Client: The target is a lysozyme from an unclassified Synechococcus. Its site mixes exposed hydrophobic side chains with acidic residues and arginines. How does a binder cover the greasy parts while accommodating the charges?

Target sequence: MSEAEQLLAHEISNMCEPTIARHCKVPLAQCQYDALSSFIFNVGPGAFANSTLLKLLNLGDYHGAADQFLRWNKGGGRVLAGLVRRRAEERAMFISGIQPVNDQAFLVVGEKGESVVKLQTSLNLHGESIQIDGIFGPHTEDAVKRFQAKSGLVSDGIVGPRTWEKLEEKS

Starting 85-residue minibinder: MKKKFSGKRMLKWKKRFLIDIAYSIKEKDDFSKETLKYIDKEVKRLEKLFKRQEKKASKEGKKIFKKLLDIVKRLNKLLEKKEKQ

In silico complex, binder last:
Amino acid sequence: MSEAEQLLAHEISNMCEPTIARHCKVPLAQCQYDALSSFIFNVGPGAFANSTLLKLLNLGDYHGAADQFLRWNKGGGRVLAGLVRRRAEERAMFISGIQPVNDQAFLVVGEKGESVVKLQTSLNLHGESIQIDGIFGPHTEDAVKRFQAKSGLVSDGIVGPRTWEKLEEKS
Amino acid sequence: MKKKFSGKRMLKWKKRFLIDIAYSIKEKDDFSKETLKYIDKEVKRLEKLFKRQEKKASKEGKKIFKKLLDIVKRLNKLLEKKEKQ
């Protein structure tokens, strides 16, 4: 990364970091952090704080949050081509940090990544209180087993298609 | 523990935004006064940012920010003509 990119990144990080730290209650991949920083720098912290994007993000709905970027394409009431392109690129960057849940192999203890973040977030929406750190550790395994038991599933701590189906039912 | 903004693609996006606006003005798109005020505000924000970063940058970095500031200068001239119409 060029010096110019590094200098700009430092400035924008300082401007946007307090807003992200204050308002975002879920883990963010680096690309998601970057997309949000680009967005907040453009629309401002007040607009972000009141956005549907932030509301969906804090519910663990990363795809819903990603789609909200596309709504922010106007300047002075007019759709601007530069904003349309920028929002699409921000959405694409944000999505690149999300793994498809229904397209995943089985998740087990020892896994890491965005699919584990989605799992942990979903478990908490269903009454658990585990850390959302993107690491499928013993605490996450125990929460999966509890969820499986109360959902009438085999309580094996292995997240497969049937467990995902139950997690994606409205709680 | 704390993530930092990586800066990847930000210069590309800001350059592209300025270029897209310049093309819209050159294609004689009519912009409302409200839209022109929005664009002017955003261009001024970018100008201040690029000037601050140019001052901090080494010789190589200054070249990049000076090229971006040249685009800002041309766009400001276009905006001044549109605001007077």

Consultant: We can take it mutant by mutant, comparing each with the parent, the best design so far. All structures here are computed, and every verdict on binding comes from a prediction of the interface rather than a measurement.

Client: Take L49A. In the binder's second helix, Leu49 rests against target Leu8, Glu11 and Phe41.

Consultant: The mutant ranks far lower, and no reliable pose emerges. Alanine probably cannot reach far enough to cover the two hydrophobic side chains.

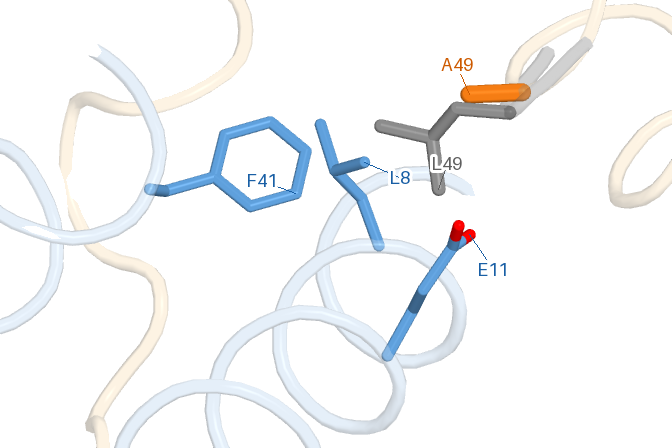
L49A beside target Leu8, Glu11 and Phe41, with the old side chain gray, the new one orange and target residues blue. Only one of the repeated predictions is pictured each time, with dashes for its possible hydrogen bonds; only those that persist from model to model count as bonds in the text.

Client: What about F5I? Phe5, in the binder's opening loop, touches target Ala9, Ile12, Ser13, Asp34 and Ser37.

Consultant: It ranks lower. Isoleucine keeps most of those neighbors, trading target Asp34 for Tyr33, but the backbone hydrogen bond to Ser13 goes, as does a bond from binder Ser6 to Asp34. The loop may be seated less well.

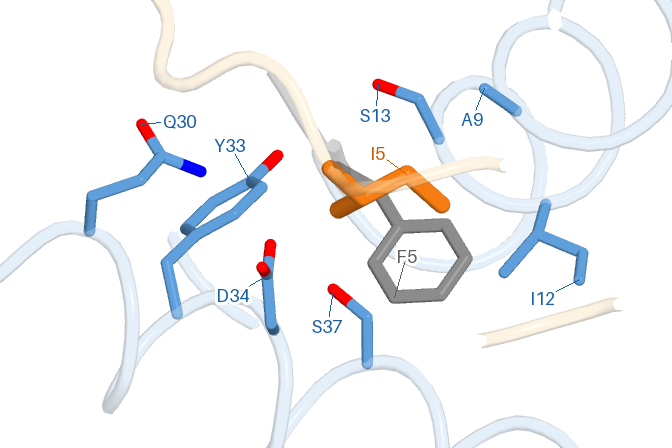
F5I among target Ala9, Ile12, Ser13, Tyr33, Asp34 and Ser37.

Client: And Y38F? The binder's Tyr38 lies on target Gly75, Leu80 and Leu83.

Consultant: That also ranks lower. Phenylalanine touches the same residues, so the contacts don't explain it, although the only chemical difference is the missing hydroxyl.

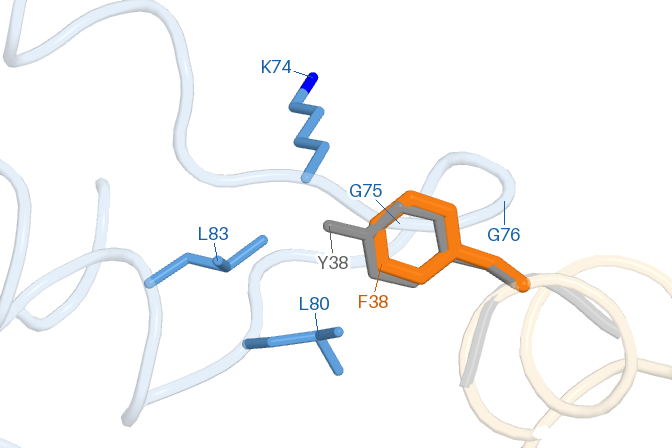
Y38F near target Gly75, Leu80 and Leu83, with the old binder laid onto the new pose.

Client: In Q53E, the binder's glutamine starts out touching target Leu7 and hydrogen-bonding to Glu11.

Consultant: The result is a lower rank. Glutamate still meets Leu7, but replaces a hydrogen-bond donor with a negative charge beside Glu11. Repulsion is the likely cost.

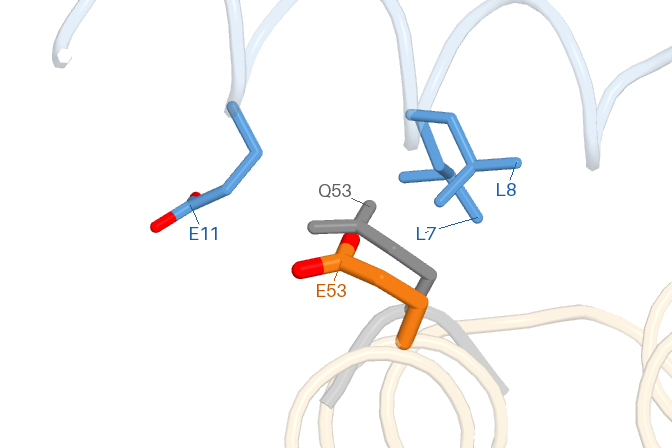
Q53E beside target Leu7, Leu8 and Glu11.

Client: How about F17Y with S24E, both in the binder's first helix? Phe17 touches target Gly82 and Leu83, while Ser24 has no lasting contact.

Consultant: This pair ranks higher and becomes the parent. Tyr17 keeps both neighbors and adds target Arg86. Glu24 forms a salt bridge with target Arg78, leans on Leu80 and hydrogen-bonds to the backbone of Ala81. An acid plausibly suits this arginine-bearing loop, but the two mutations share the credit.

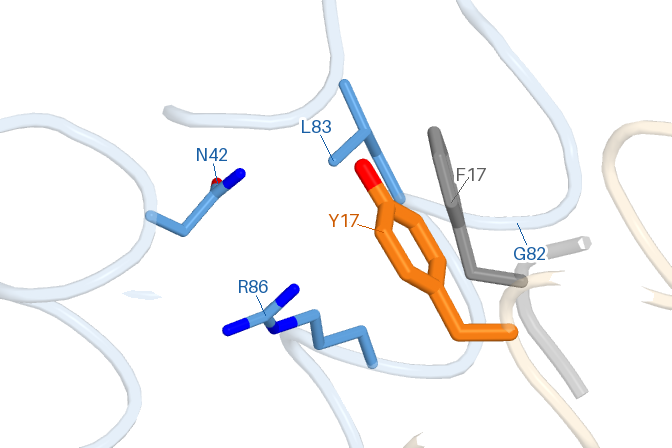
F17Y near target Gly82, Leu83 and Arg86.

Client: Then consider E24K with E42T. Binder Glu24 makes those loop contacts, and binder Glu42 hydrogen-bonds to target Asn42.

Consultant: The mutant ranks far lower, with no dependable pose. Lysine would put a positive charge by target Arg78, and threonine may be too short to reach Asn42. Either could be responsible.

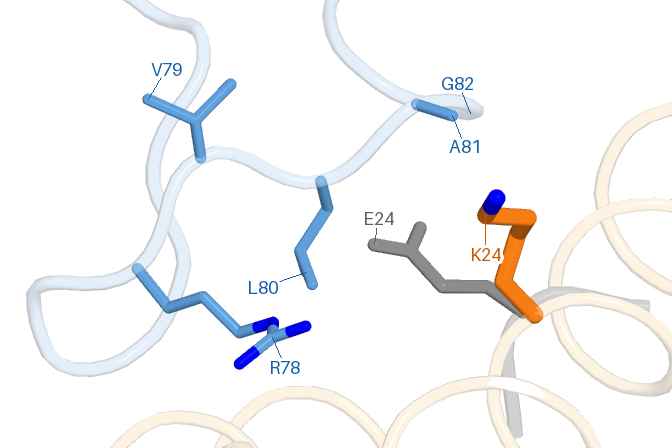
E24K near target Arg78, Leu80 and Ala81, with the mutant laid onto the parent's pose.

Client: What happens with F5W and L49S? Binder Phe5 sits by target Ala9 and Ile12, and binder Leu49 covers target Leu8, Glu11 and Phe41.

Consultant: Together they rank far lower. Trp5 keeps the old neighbors and adds target Tyr33, but loses the backbone bond to Ser13. Ser49 hydrogen-bonds to Glu11 and leaves Leu8 and Phe41. Given L49A, I suspect that lost cover, though tryptophan may contribute.

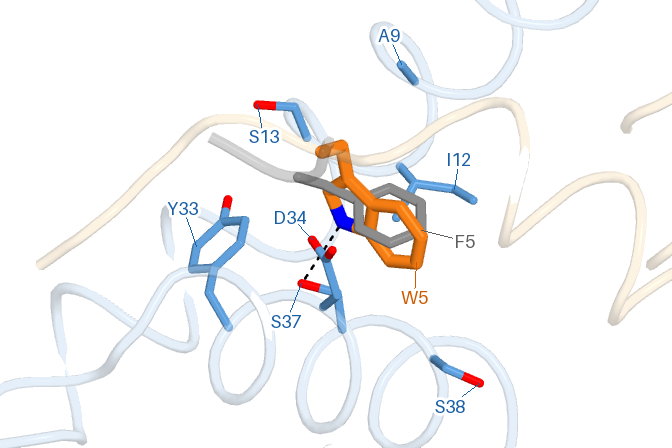
F5W among target Ala9, Ile12, Ser13, Tyr33, Asp34 and Ser37.

Client: Try K2V, Y17S and R45P. Binder Lys2 has no steady partner in this parent, and Tyr17 touches target Gly82, Leu83 and Arg86. Binder Arg45 lies against target Phe41 and hydrogen-bonds to its backbone.

Consultant: The rank is far lower, and the placement is uncertain. Serine removes an aromatic surface, and proline could distort the second helix, but their effects can't be separated.

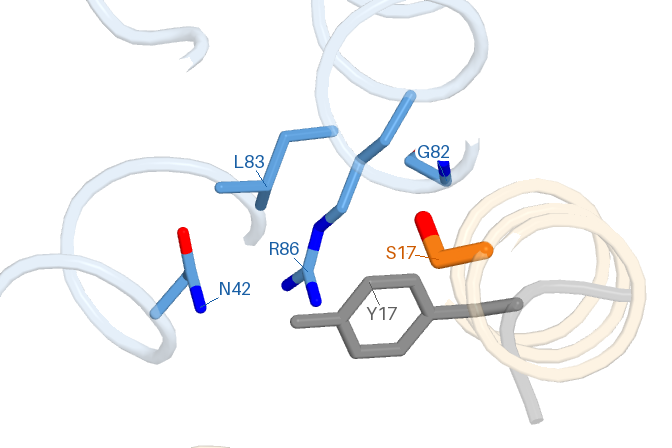
Y17S near target Gly82, Leu83 and Arg86, with the mutant laid onto the parent's pose.

Client: And F5L, K14R and D30L? Binder Phe5 contacts the patch around target Ile12. Binder Lys14 touches target Phe41 near Arg86, and binder Asp30 holds target Arg78 through a salt bridge and a backbone hydrogen bond.

Consultant: This mutant ranks far lower and yields no trustworthy pose. Leu30 cannot form the salt bridge, and Arg14 retains a positive charge near Arg86. Those are possible reasons, with Leu5's part unknown.

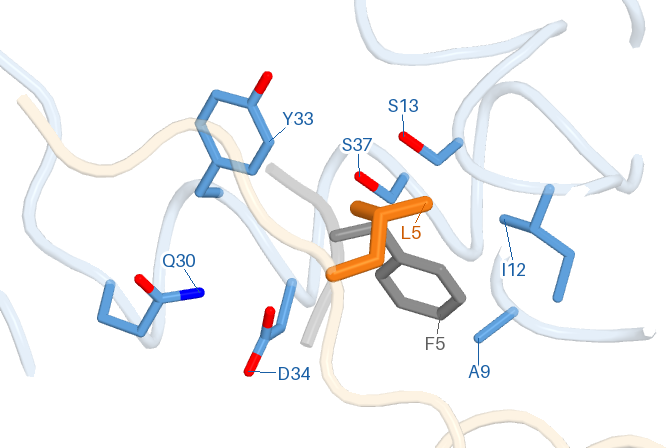
F5L near target Ala9, Ile12, Ser13, Asp34 and Ser37.

Client: What of K4N, R45E and L49A? Binder Lys4 bonds through its backbone to target Gln30, while binder Arg45 and Leu49 both contact target Phe41.

Consultant: Far lower is where it ranks. Asn4 preserves the backbone bond, but Glu45 has no stable contact, and Ala49 only grazes target Glu11 and Phe41. L49A is damaging alone, so it may account for much of this.

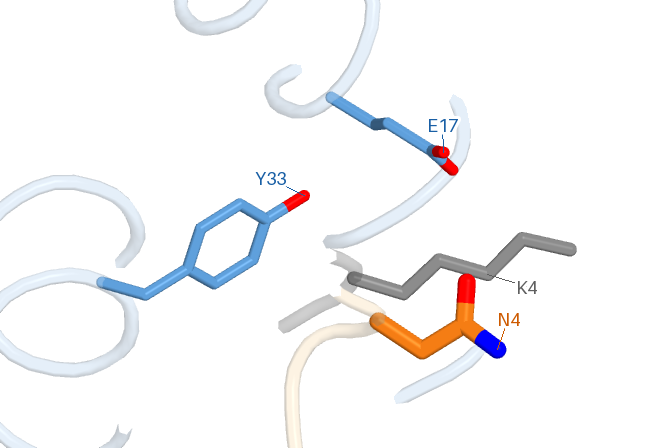
K4N with target Glu17 and Tyr33, the old binder laid onto the new pose.

Client: S32G comes with T35S. Binder Ser32 just brushes target Gly76, and binder Thr35 hydrogen-bonds to the backbone of target Gly75 and Gly76 while touching Arg78.

Consultant: They rank lower. Ser35 keeps those interactions and Gly32 loses only a marginal one, so the contacts say little. Added flexibility from glycine or the loss of threonine's methyl might matter.

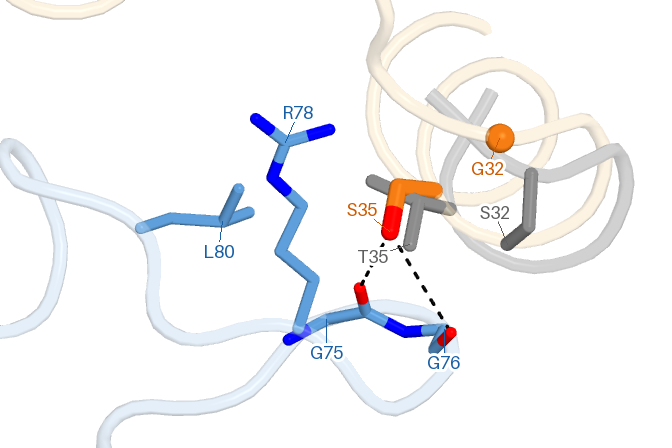
T35S and S32G near target Gly75, Gly76, Arg78 and Leu80.

Client: Return to binder Gln53, which touches target Leu7 and bonds to Glu11. How does Q53L fare?

Consultant: It ranks higher and is carried forward. Leu53 gives up the hydrogen bond but nestles against target Leu7, Leu8 and Glu11. Alongside Q53E, this suggests that hydrophobic cover is worth more here than the polar bond, and that negative charge is unwelcome.

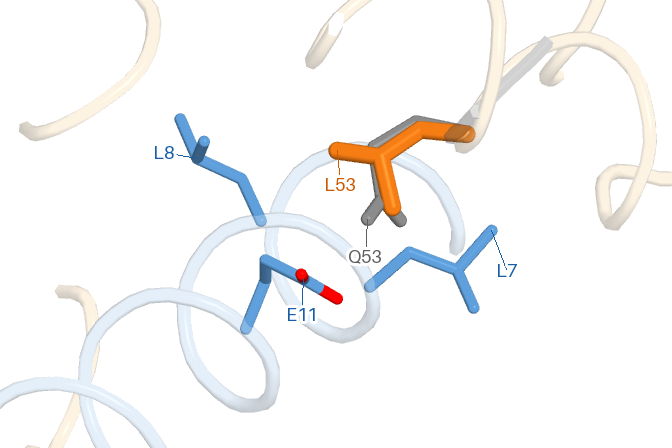
Q53L beside target Leu7, Leu8 and Glu11.

Client: What about K14L? The binder's lysine lies on target Phe41, close to Arg86.

Consultant: We get a higher rank and a new parent. Leu14 retains Phe41 and adds target Leu8. It probably helps both by extending the hydrophobic contact and by removing a positive charge near Arg86.

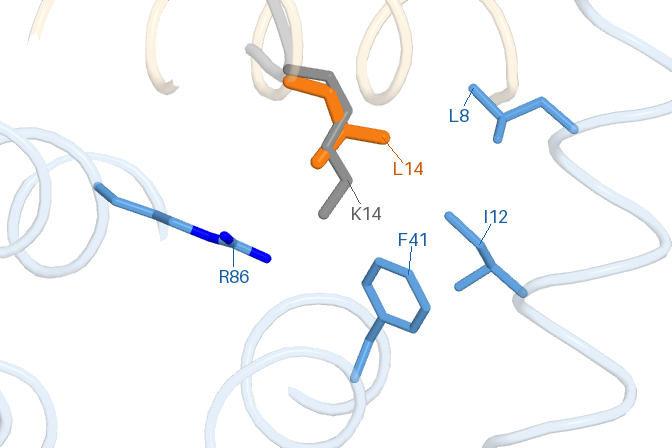
K14L among target Leu8, Ile12, Phe41 and Arg86.

Client: Consider T35W with Y38E. Binder Thr35 bonds to the backbone of target Gly75 and Gly76, and binder Tyr38 covers target Gly75, Leu80 and Leu83.

Consultant: The pair ranks far lower. Trp35 touches target Arg78 and Leu80 but loses both hydrogen bonds, while Glu38 touches only Gly76. Giving up the backbone bonds and the ring over the leucines could each be costly.

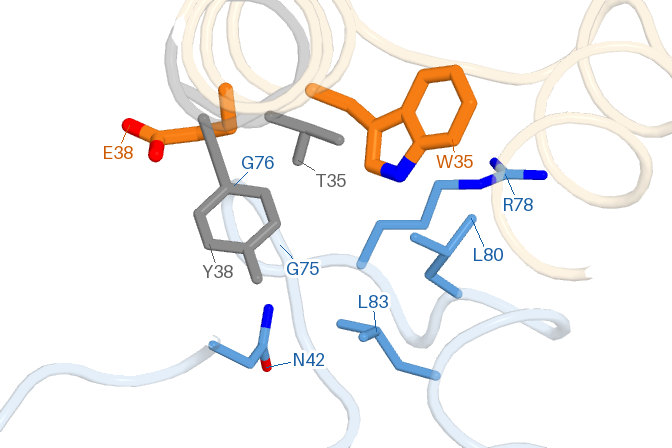
T35W and Y38E near target Gly75, Gly76, Arg78, Leu80 and Leu83.

Client: And F5V, R45K and R52K? Binder Phe5 now touches target Ala9, Ile12, Asp34 and Ser37. Binder Arg45 contacts target Phe41 and its backbone, and binder Arg52 forms a salt bridge with target Glu11.

Consultant: This combination ranks higher and is kept. Val5 trades target Ser37 for Tyr33 and restores the backbone bond to Ser13, which the parent lacks. Binder Ser6 also regains its backbone bond to target Asp34. Both lysines preserve the arginines' interactions, and Lys52 additionally lies against Glu11. Better loop seating could explain the gain, but no mutation is isolated, and F5I warns against assuming that smaller is better.

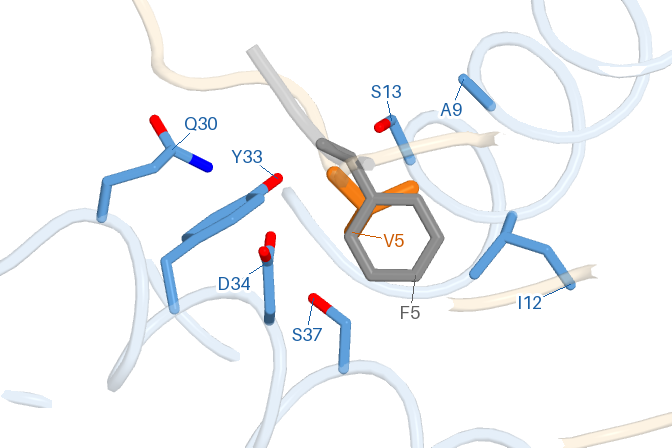
F5V among target Ala9, Ile12, Ser13, Tyr33 and Asp34.

Client: Which design is best overall?

Consultant: That one, carrying F5V, K14L, F17Y, S24E, R45K, R52K and Q53L. It ranks far higher than the start, with a confidently predicted interface.

Final sequence: MKKKVSGKRMLKWLKRYLIDIAYEIKEKDDFSKETLKYIDKEVKKLEKLFKKLEKKASKEGKKIFKKLLDIVKRLNKLLEKKEKQ

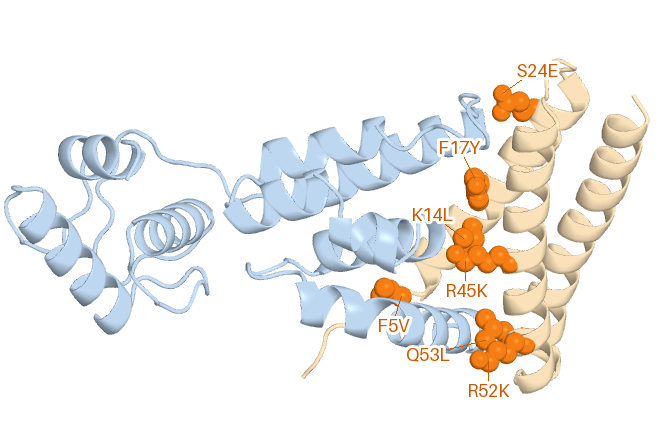
The final complex, with the target pale blue, the binder pale orange and side chains that differ from the start as orange spheres.

Client: So what does this target want from a binder?

Consultant: The predictions favor hydrophobic cover over target Leu7, Leu8 and Phe41, supplied by leucines at binder positions 14, 49 and 53. Each has support from a single mutation. They also favor tyrosine over phenylalanine at binder position 38, against target Leu80 and Leu83.

The remaining preferences rest on combined mutations and are less certain. Binder Glu24 and Asp30 pair with target Arg78, binder Tyr17 lies by target Leu83, and binder Thr35 bonds to the target's glycine loop. Positive residues at binder positions 45 and 52 meet target Phe41's backbone and Glu11, respectively. Binder position 5 accommodates phenylalanine or valine, and its backbone bond to target Ser13 looks worth preserving.

The predictions argue against shrinking binder Leu49, placing an acid at binder position 53 beside target Glu11, or bringing positive charge near target Arg78 and Arg86.